User: The target is human Hikeshi.

Target sequence: MFGCLVAGRLVQTAAQQVAEDKFVFDLPDYESINHVVVFMLGTIPFPEGMGGSVYFSYPDSNGMPVWQLLGFVTNGKPSAIFKISGLKSGEGSQHPFGAMNIVRTPSVAQIGISVELLDSMAQQTPVGNAAVSSVDSFTQFTQKMLDNFYNFASSFAVSQAQMTPSPSEMFIPANVVLKWYENFQRRLAQNPLFW

Starting minibinder: SPIQEEFEKLMERAEYYFEYAEKYYEKGDKEYALLFFEFAARLFRKAAELAKKNNDPESYKEAIEYAEEAQKYAEEIQKELEK

This is the structural model for those sequences.
């Protein structure tokens, strides 16, 4: 359903589903993170009239969770970059993850995605300046990098029947990340704005 | 009145999103412009519903006109994104 990417880390695609309409990603060593990318994984859109509210949670000095609304993902905006470095000391906001039993390690932050009605999302106010404009060079480069990686890696996907005794799972050959990195570097060197 | 206070709150929030969408559009950020024009349109329509409940046809007309303007911008941007 959703993916979560931090620069220099492996993409996360296995969200913890904590409710029918709520998904969580863990972010260890969260104090070293400046930006997080949240995106829709696969081809299944949100139901008509719905979208995703994206929250960031970190433990306060007492270990209690502080949740902040970062922004939104929708069928018309299926990926978004959020700056979280300034939020690690900010105030919490109203959120739908309150009394849920979410397993939590003390130094780990979380990204929460709540699937909600667009009418409800429109009445919420994200914390200031978390969303990064898509015309920002960083935003455009990151989005192009994500698209490029997904398309390249997907072209090498194999069924588990070709690799292991569990044939229903899809796998990617181990060297795909290296091939992607080399191709991306070559294209960027030829045209730094190819993205 | 409570209804009038809620109407004014919705109009203020809708106007905020409308202006925010315009700023994103001027920057060339069509996806965020679309998102926020759609939010503005939804909020203006909610405000119009309250004006109707409050028997305030002038506020109803104002809110609906803003909702239709926001929706028109969203539709135009959607077409631009679809080529």
């Amino acid at each position: 359903m959703f993916g979560c990417l931090v620069a220099g880390r492996l993409v996360q695609t296995a969200a913890q589903q904590v409710a029918e309409d709520k998904f969580v990603f863990d972010l260890p060593d969260y104090e070293s993170i400046n930006h997080v990318v949240v995106f829709m994984l696969g081809t299944i859109p949100f139901p008509e009239g719905m979208g995703g509210s994206v929250y960031f949670s970190y433990p306060d000095s007492n270990g209690m969770p502080v949740w902040q609304l970062l922004g939104f993902v929708t069928n018309g905006k299926p990926s978004a970059i959020f700056k979280i470095s300034g939020l690690k000391s900010g105030e919490g906001s109203q959120h739908p993850f309150g009394a849920m039993n979410i397993v939590r390690t003390p130094s780990v932050a979380q990204i929460g995605i709540s699937v909600e009605l667009l009418d409800s999302m429109a009445q919420q106010t994200p914390v200031g300046n978390a969303a990064v404009s898509s015309v920002d060079s960083f935003t455009q480069f990151t989005q192009k990098m994500l698209d490029n990686f997904y398309n390249f890696a997907s072209s090498f996907a194999v069924s588990q029947a070709q690799m292991t005794p569990s044939p229903s799972e899809m796998f990617i050959p181990a060297n795909v990340v290296l091939k992607w990195y080399e191709n991306f570097q070559r294209r960027l060197a030829q045209n730094p704005l190819f993205w | 009145s409570p209804i009038q206070e809620e109407f004014e709150k919705l109009m203020e929030r809708a106007e905020y999103y409308f202006e925010y969408a315009e700023k994103y559009y001027e920057k060339g950020d069509k996806e965020y412009a679309l998102l926020f024009f759609e939010f503005a349109a939804r909020l203006f329509r909610k405000a119009a519903e309250l004006a109707k409940k409050n028997n305030d046809p002038e506020s109803y007309k104002e809110a609906i006109e803003y909702a239709e303007e926001a929706q028109k911008y969203a539709e135009e941007i959607q077409k631009e994104l679809e080529k």

All structures and binding effects here are computed, not measured.

Does K27L/L35T impair binding to the target?

Reply: Yes, predicted binding is impaired. In binder helix 2, L35 rests against target F72 and T74, whereas threonine only grazes target T74 and K77. In helix 1, L27 gains contact with target V135. The smaller, polar threonine probably leaves the target's aromatic ring poorly covered, though this step does not separate the mutations.

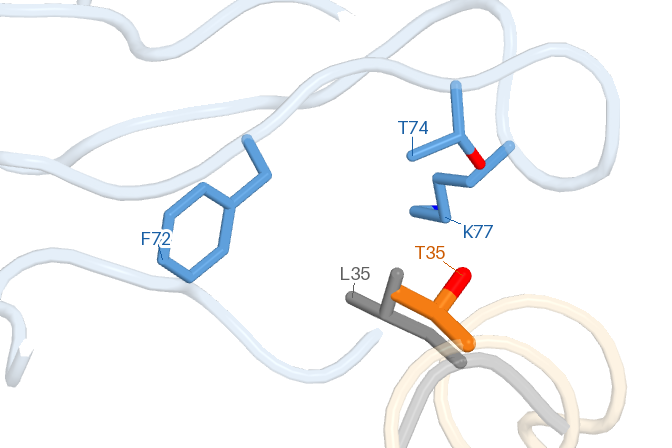
L35T beside target F72, T74 and K77, with the old side chain gray, the new one orange and target residues blue. Here and below, any dashes link polar atoms that lie close in one sampled model; the text follows the consensus of the predictions, so the two can differ.

User: Would you expect Y17N/Y20W/K27L to destabilise the complex?

Reply: No, predicted stability stays about the same, so the parent sequence stands. In binder helix 1, Y17 lies against target A122 and hydrogen-bonds to the target's Q124 backbone. Asparagine bonds to the A122 backbone instead, perhaps compensating. Neither residue at binder position 20 makes lasting contact, and L27 only brushes target V135.

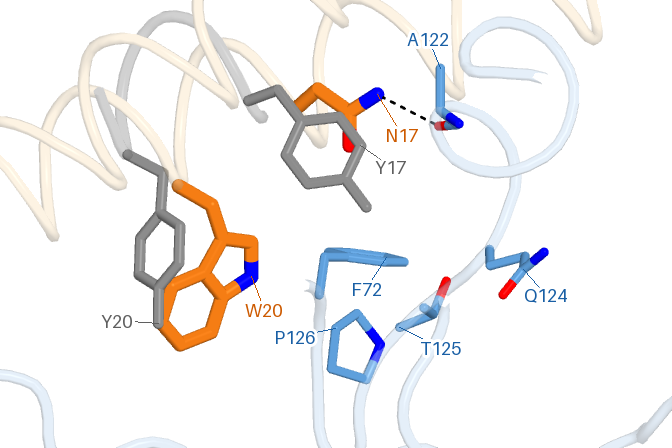
Y17N and Y20W with target F72, A122, Q124, T125 and P126.

User: Should Y20F/K27L/E38Q be considered a downgrade from the parent sequence?

Reply: No, it is predicted to be a lateral move, and is not kept. Binder positions 20 and 38 have no stable hold on the target before or after, and L27, like the lysine, merely skims target S133.

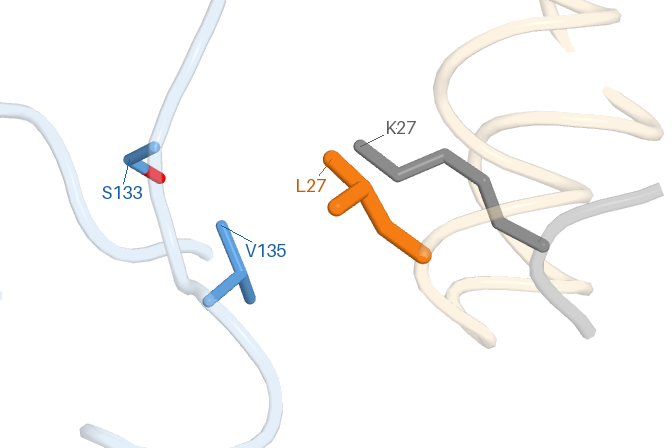
K27L with target S133 and V135.

User: Is Y20W/K27Y likely to make the binder stickier?

Reply: Yes, it is predicted to be stickier, and becomes the parent sequence. Binder Y27 settles against target V135, which lysine hardly reached, and W20 just reaches target A131. Binder Y16 also gains contact with target T125 and P126, although binder E31 loses its salt bridge to target K77. Broader aromatic surfaces may help, but neither mutation can take sole credit.

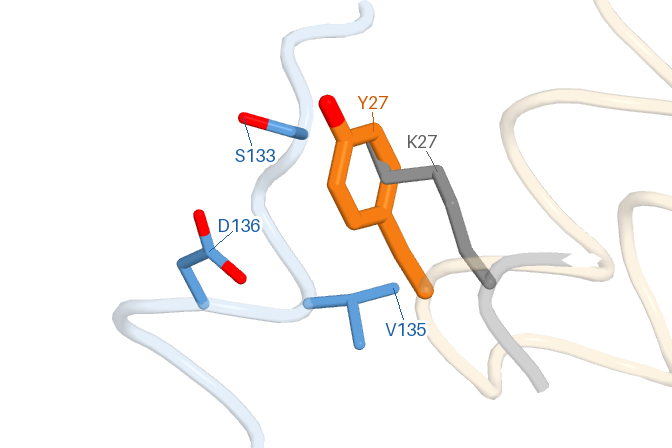
K27Y with target S133, V135 and D136.

User: Is Y16W/Y27L/L43V harmful or helpful to the complex?

Reply: Slightly helpful in the predictions, and all three carry forward. Binder W16 keeps tyrosine's contacts with target T125 and P126, V43 in helix 2 still meets target A122, and L27 lets go of target V135. Binder R13 and K46 gain hydrogen bonds to target Q123. These bonds or the larger ring at 16 may outweigh the lost contact.

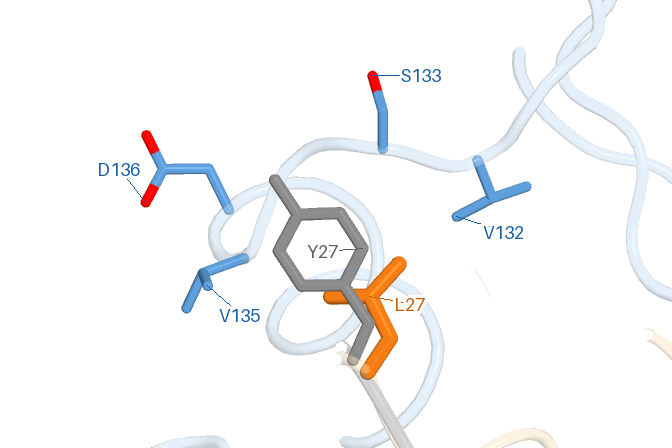
Y27L with target V132, S133, V135 and D136.

User: Would E31S strengthen the binder's grip?

Reply: No, modelled binding stays roughly where it was, and E31 remains. Early in binder helix 2, glutamate leans on target G76 and K77. Serine keeps the K77 contact and hydrogen-bonds to the G76 backbone, apparently an even trade.

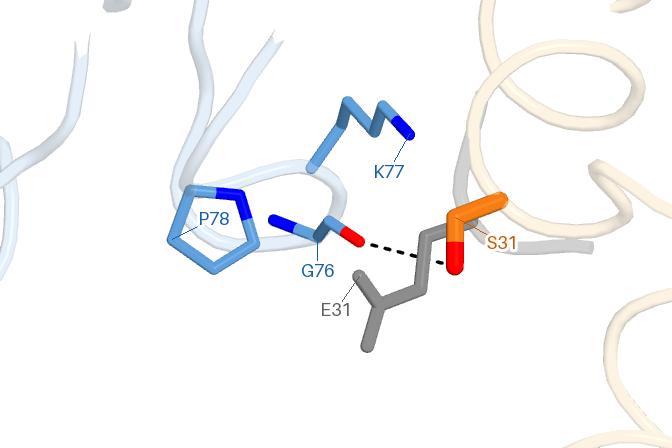
E31S with target G76, K77 and P78.

User: Does W16Y/E26D impair binding?

Reply: Yes, computed binding is impaired, so both are dropped. Either ring at binder position 16 contacts target T125 and P126, and neither acid at 26 engages the target. Nearby, binder R13 and Y17 lose packing against target T125 and F72, respectively. Tryptophan may support its neighbours better, or aspartate, a poorer helix former, may unsettle helix 1.

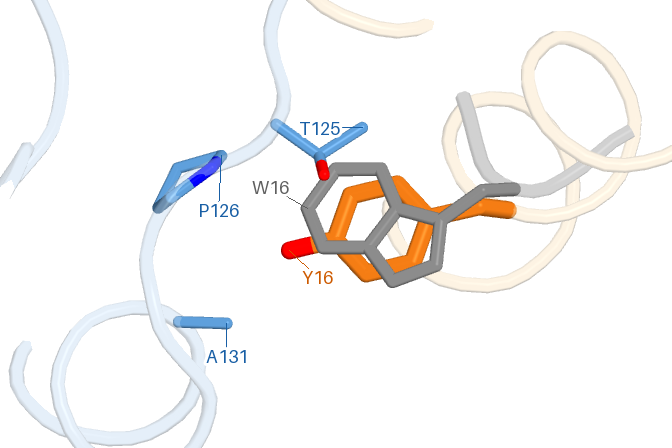
W16Y with target T125, P126 and A131.

User: Would you expect L27W to destabilise the complex?

Reply: No, stability is expected to stay the same, and the parent sequence is unchanged. Leucine makes no lasting contact, while tryptophan reaches target V132 and S133. Binder R13 and E31 lose packing against target T125 and G76, however, which may cancel the gain.

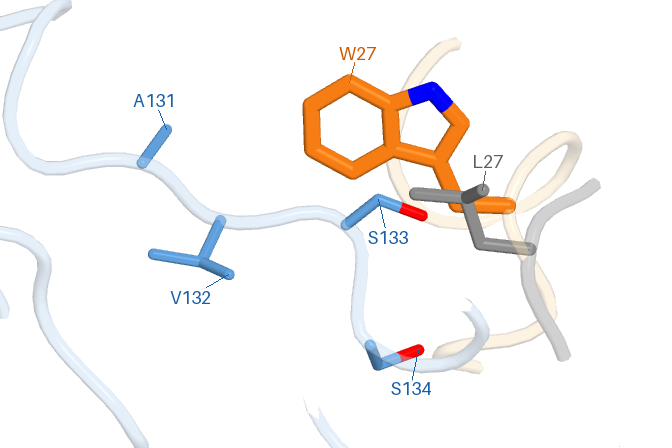
L27W with target A131, V132, S133 and S134.

User: Is Y17H/K23R/L27W a downgrade?

Reply: No, it is a predicted upgrade and becomes the parent sequence. Binder H17 gives up much of tyrosine's packing but hydrogen-bonds to the backbone of target A122 as well as Q124, a plausible fit for a compact polar ring. Binder W27 lies along target A131, V132 and S133, while position 23 stays out of contact. Binder W20 and F36 also gain contact with target G128 and P126, respectively. Since L27W alone is neutral, the gain probably needs at least one of its companions.

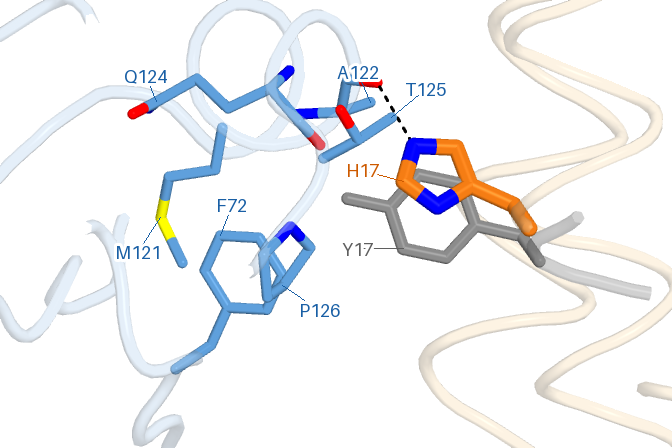
Y17H with target F72, M121, A122, Q124, T125 and P126.

User: Is K30E/F36Y likely to make the binder stickier?

Reply: No, predicted binding is unchanged, and neither is kept. Both sit in binder helix 2, where position 30 has no steady partner with either charge. Y36 keeps phenylalanine's contact with target F72 and loses target P126, at no evident cost.

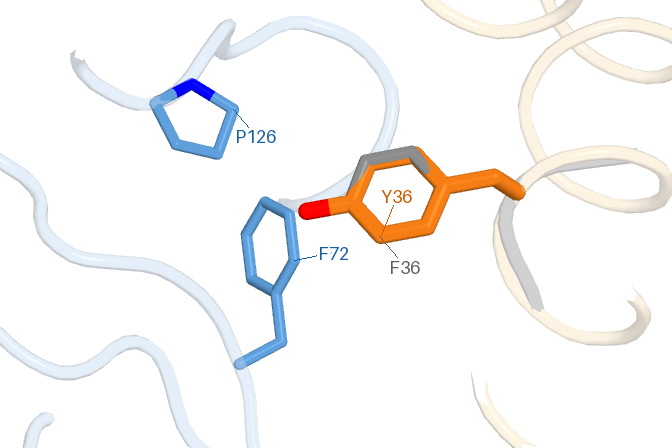
F36Y with target F72 and P126.

User: Is F36L harmful or helpful?

Reply: Harmful, by prediction, so F36 stays. Leucine still touches target F72 but loses P126, and binder R13 loses its hydrogen bonds and packing with target Q123. Tyrosine also loses target P126 without penalty, so the likelier cause is the missing aromatic ring, perhaps through a shift in how the binder sits.

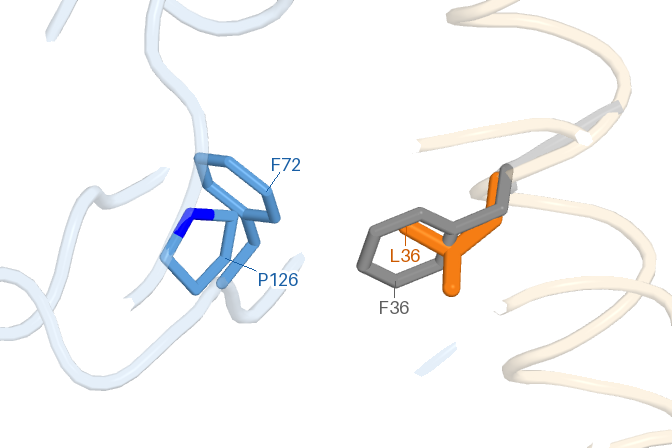
F36L with target F72 and P126.

User: Would E26D/F36Y strengthen the grip?

Reply: No, computed binding stays about level, and the parent sequence stands. Binder Y36 again holds target F72 without P126, and position 26 remains out of contact. E26D appears tolerated, which suggests that W16Y drives the earlier loss with W16Y/E26D.

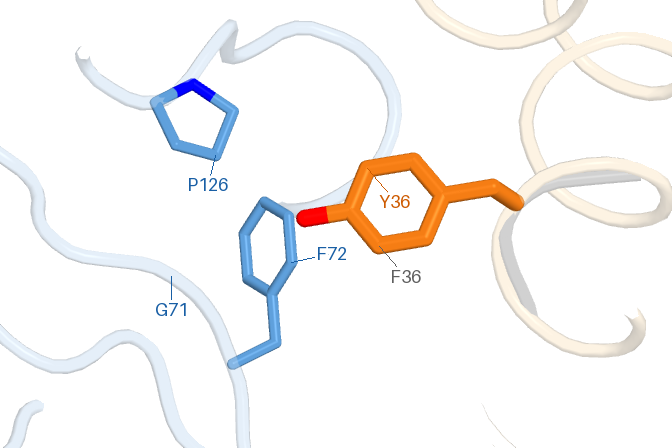
F36Y with target G71, F72 and P126.

User: Does G28Y impair binding?

Reply: No, predicted binding is left intact but no better, so G28 stays. In the loop between the binder's helices 1 and 2, tyrosine reaches target V135, where glycine has no contact. The contacts do not explain why this brings no gain.

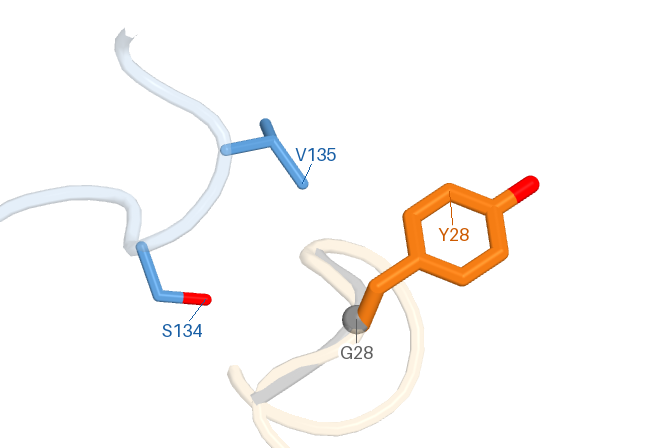
G28Y with target S134 and V135.

User: Would you expect W20F/W27M/F36Y to destabilise the complex?

Reply: Yes, the predicted destabilisation is large, and none is kept. Binder M27 abandons tryptophan's contacts with target A131, V132 and S133 and only grazes V135. Binder F20 keeps target A131 but trades G128 for V132, and binder Y36 retains only target F72. As F36Y is tolerated elsewhere, losing one or both tryptophans is the probable cause.

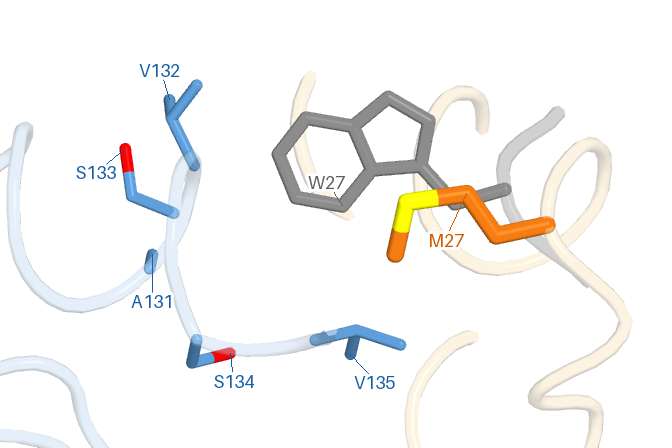
W27M with target A131, V132, S133, S134 and V135.

User: Which design is best overall?

Reply: The one carrying Y16W/Y17H/Y20W/K23R/K27W/L43V, predicted to bind far better than the start.

Final sequence: SPIQEEFEKLMERAEWHFEWAERYYEWGDKEYALLFFEFAARVFRKAAELAKKNNDPESYKEAIEYAEEAQKYAEEIQKELEK

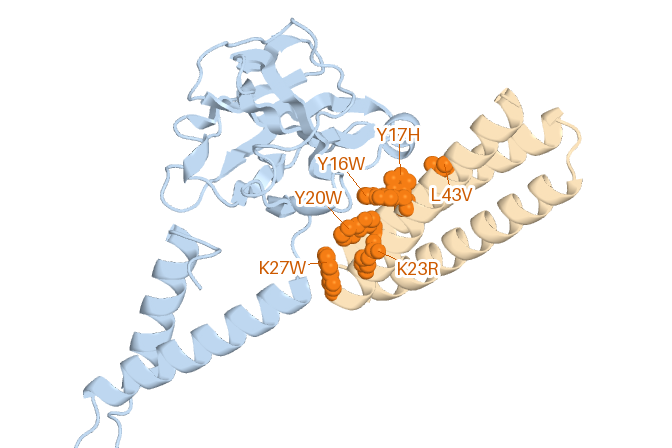
The final complex, with the target pale blue, the binder pale orange and side chains that differ from the start as orange spheres.

User: What does this target want from a binder?

Reply: The predictions favor hydrophobic cover for target F72, supplied by Y32, L35, F36 and F39 in binder helix 2. Position 36 accepts phenylalanine or tyrosine. Around this patch, binder V43 meets target A122, and binder D29 and R42 form salt bridges with target K77 and D119, though no step tests those bridges directly.

In binder helix 1, they favor broad rings along the target's 125–133 stretch: W16 on T125, W20 on G128 and A131, and W27 on A131 through S133. Beside these, binder H17 hydrogen-bonds to the target backbone, and binder R13 to target Q123. The gains come from combined mutations, so individual contributions remain uncertain.

They argue against leucine at binder position 36 and, with less certainty, against threonine at 35, tyrosine at 16, and shrinking W20 and W27 together. The changes tried at binder positions 28, 30, 31 and 38 offer no predicted benefit.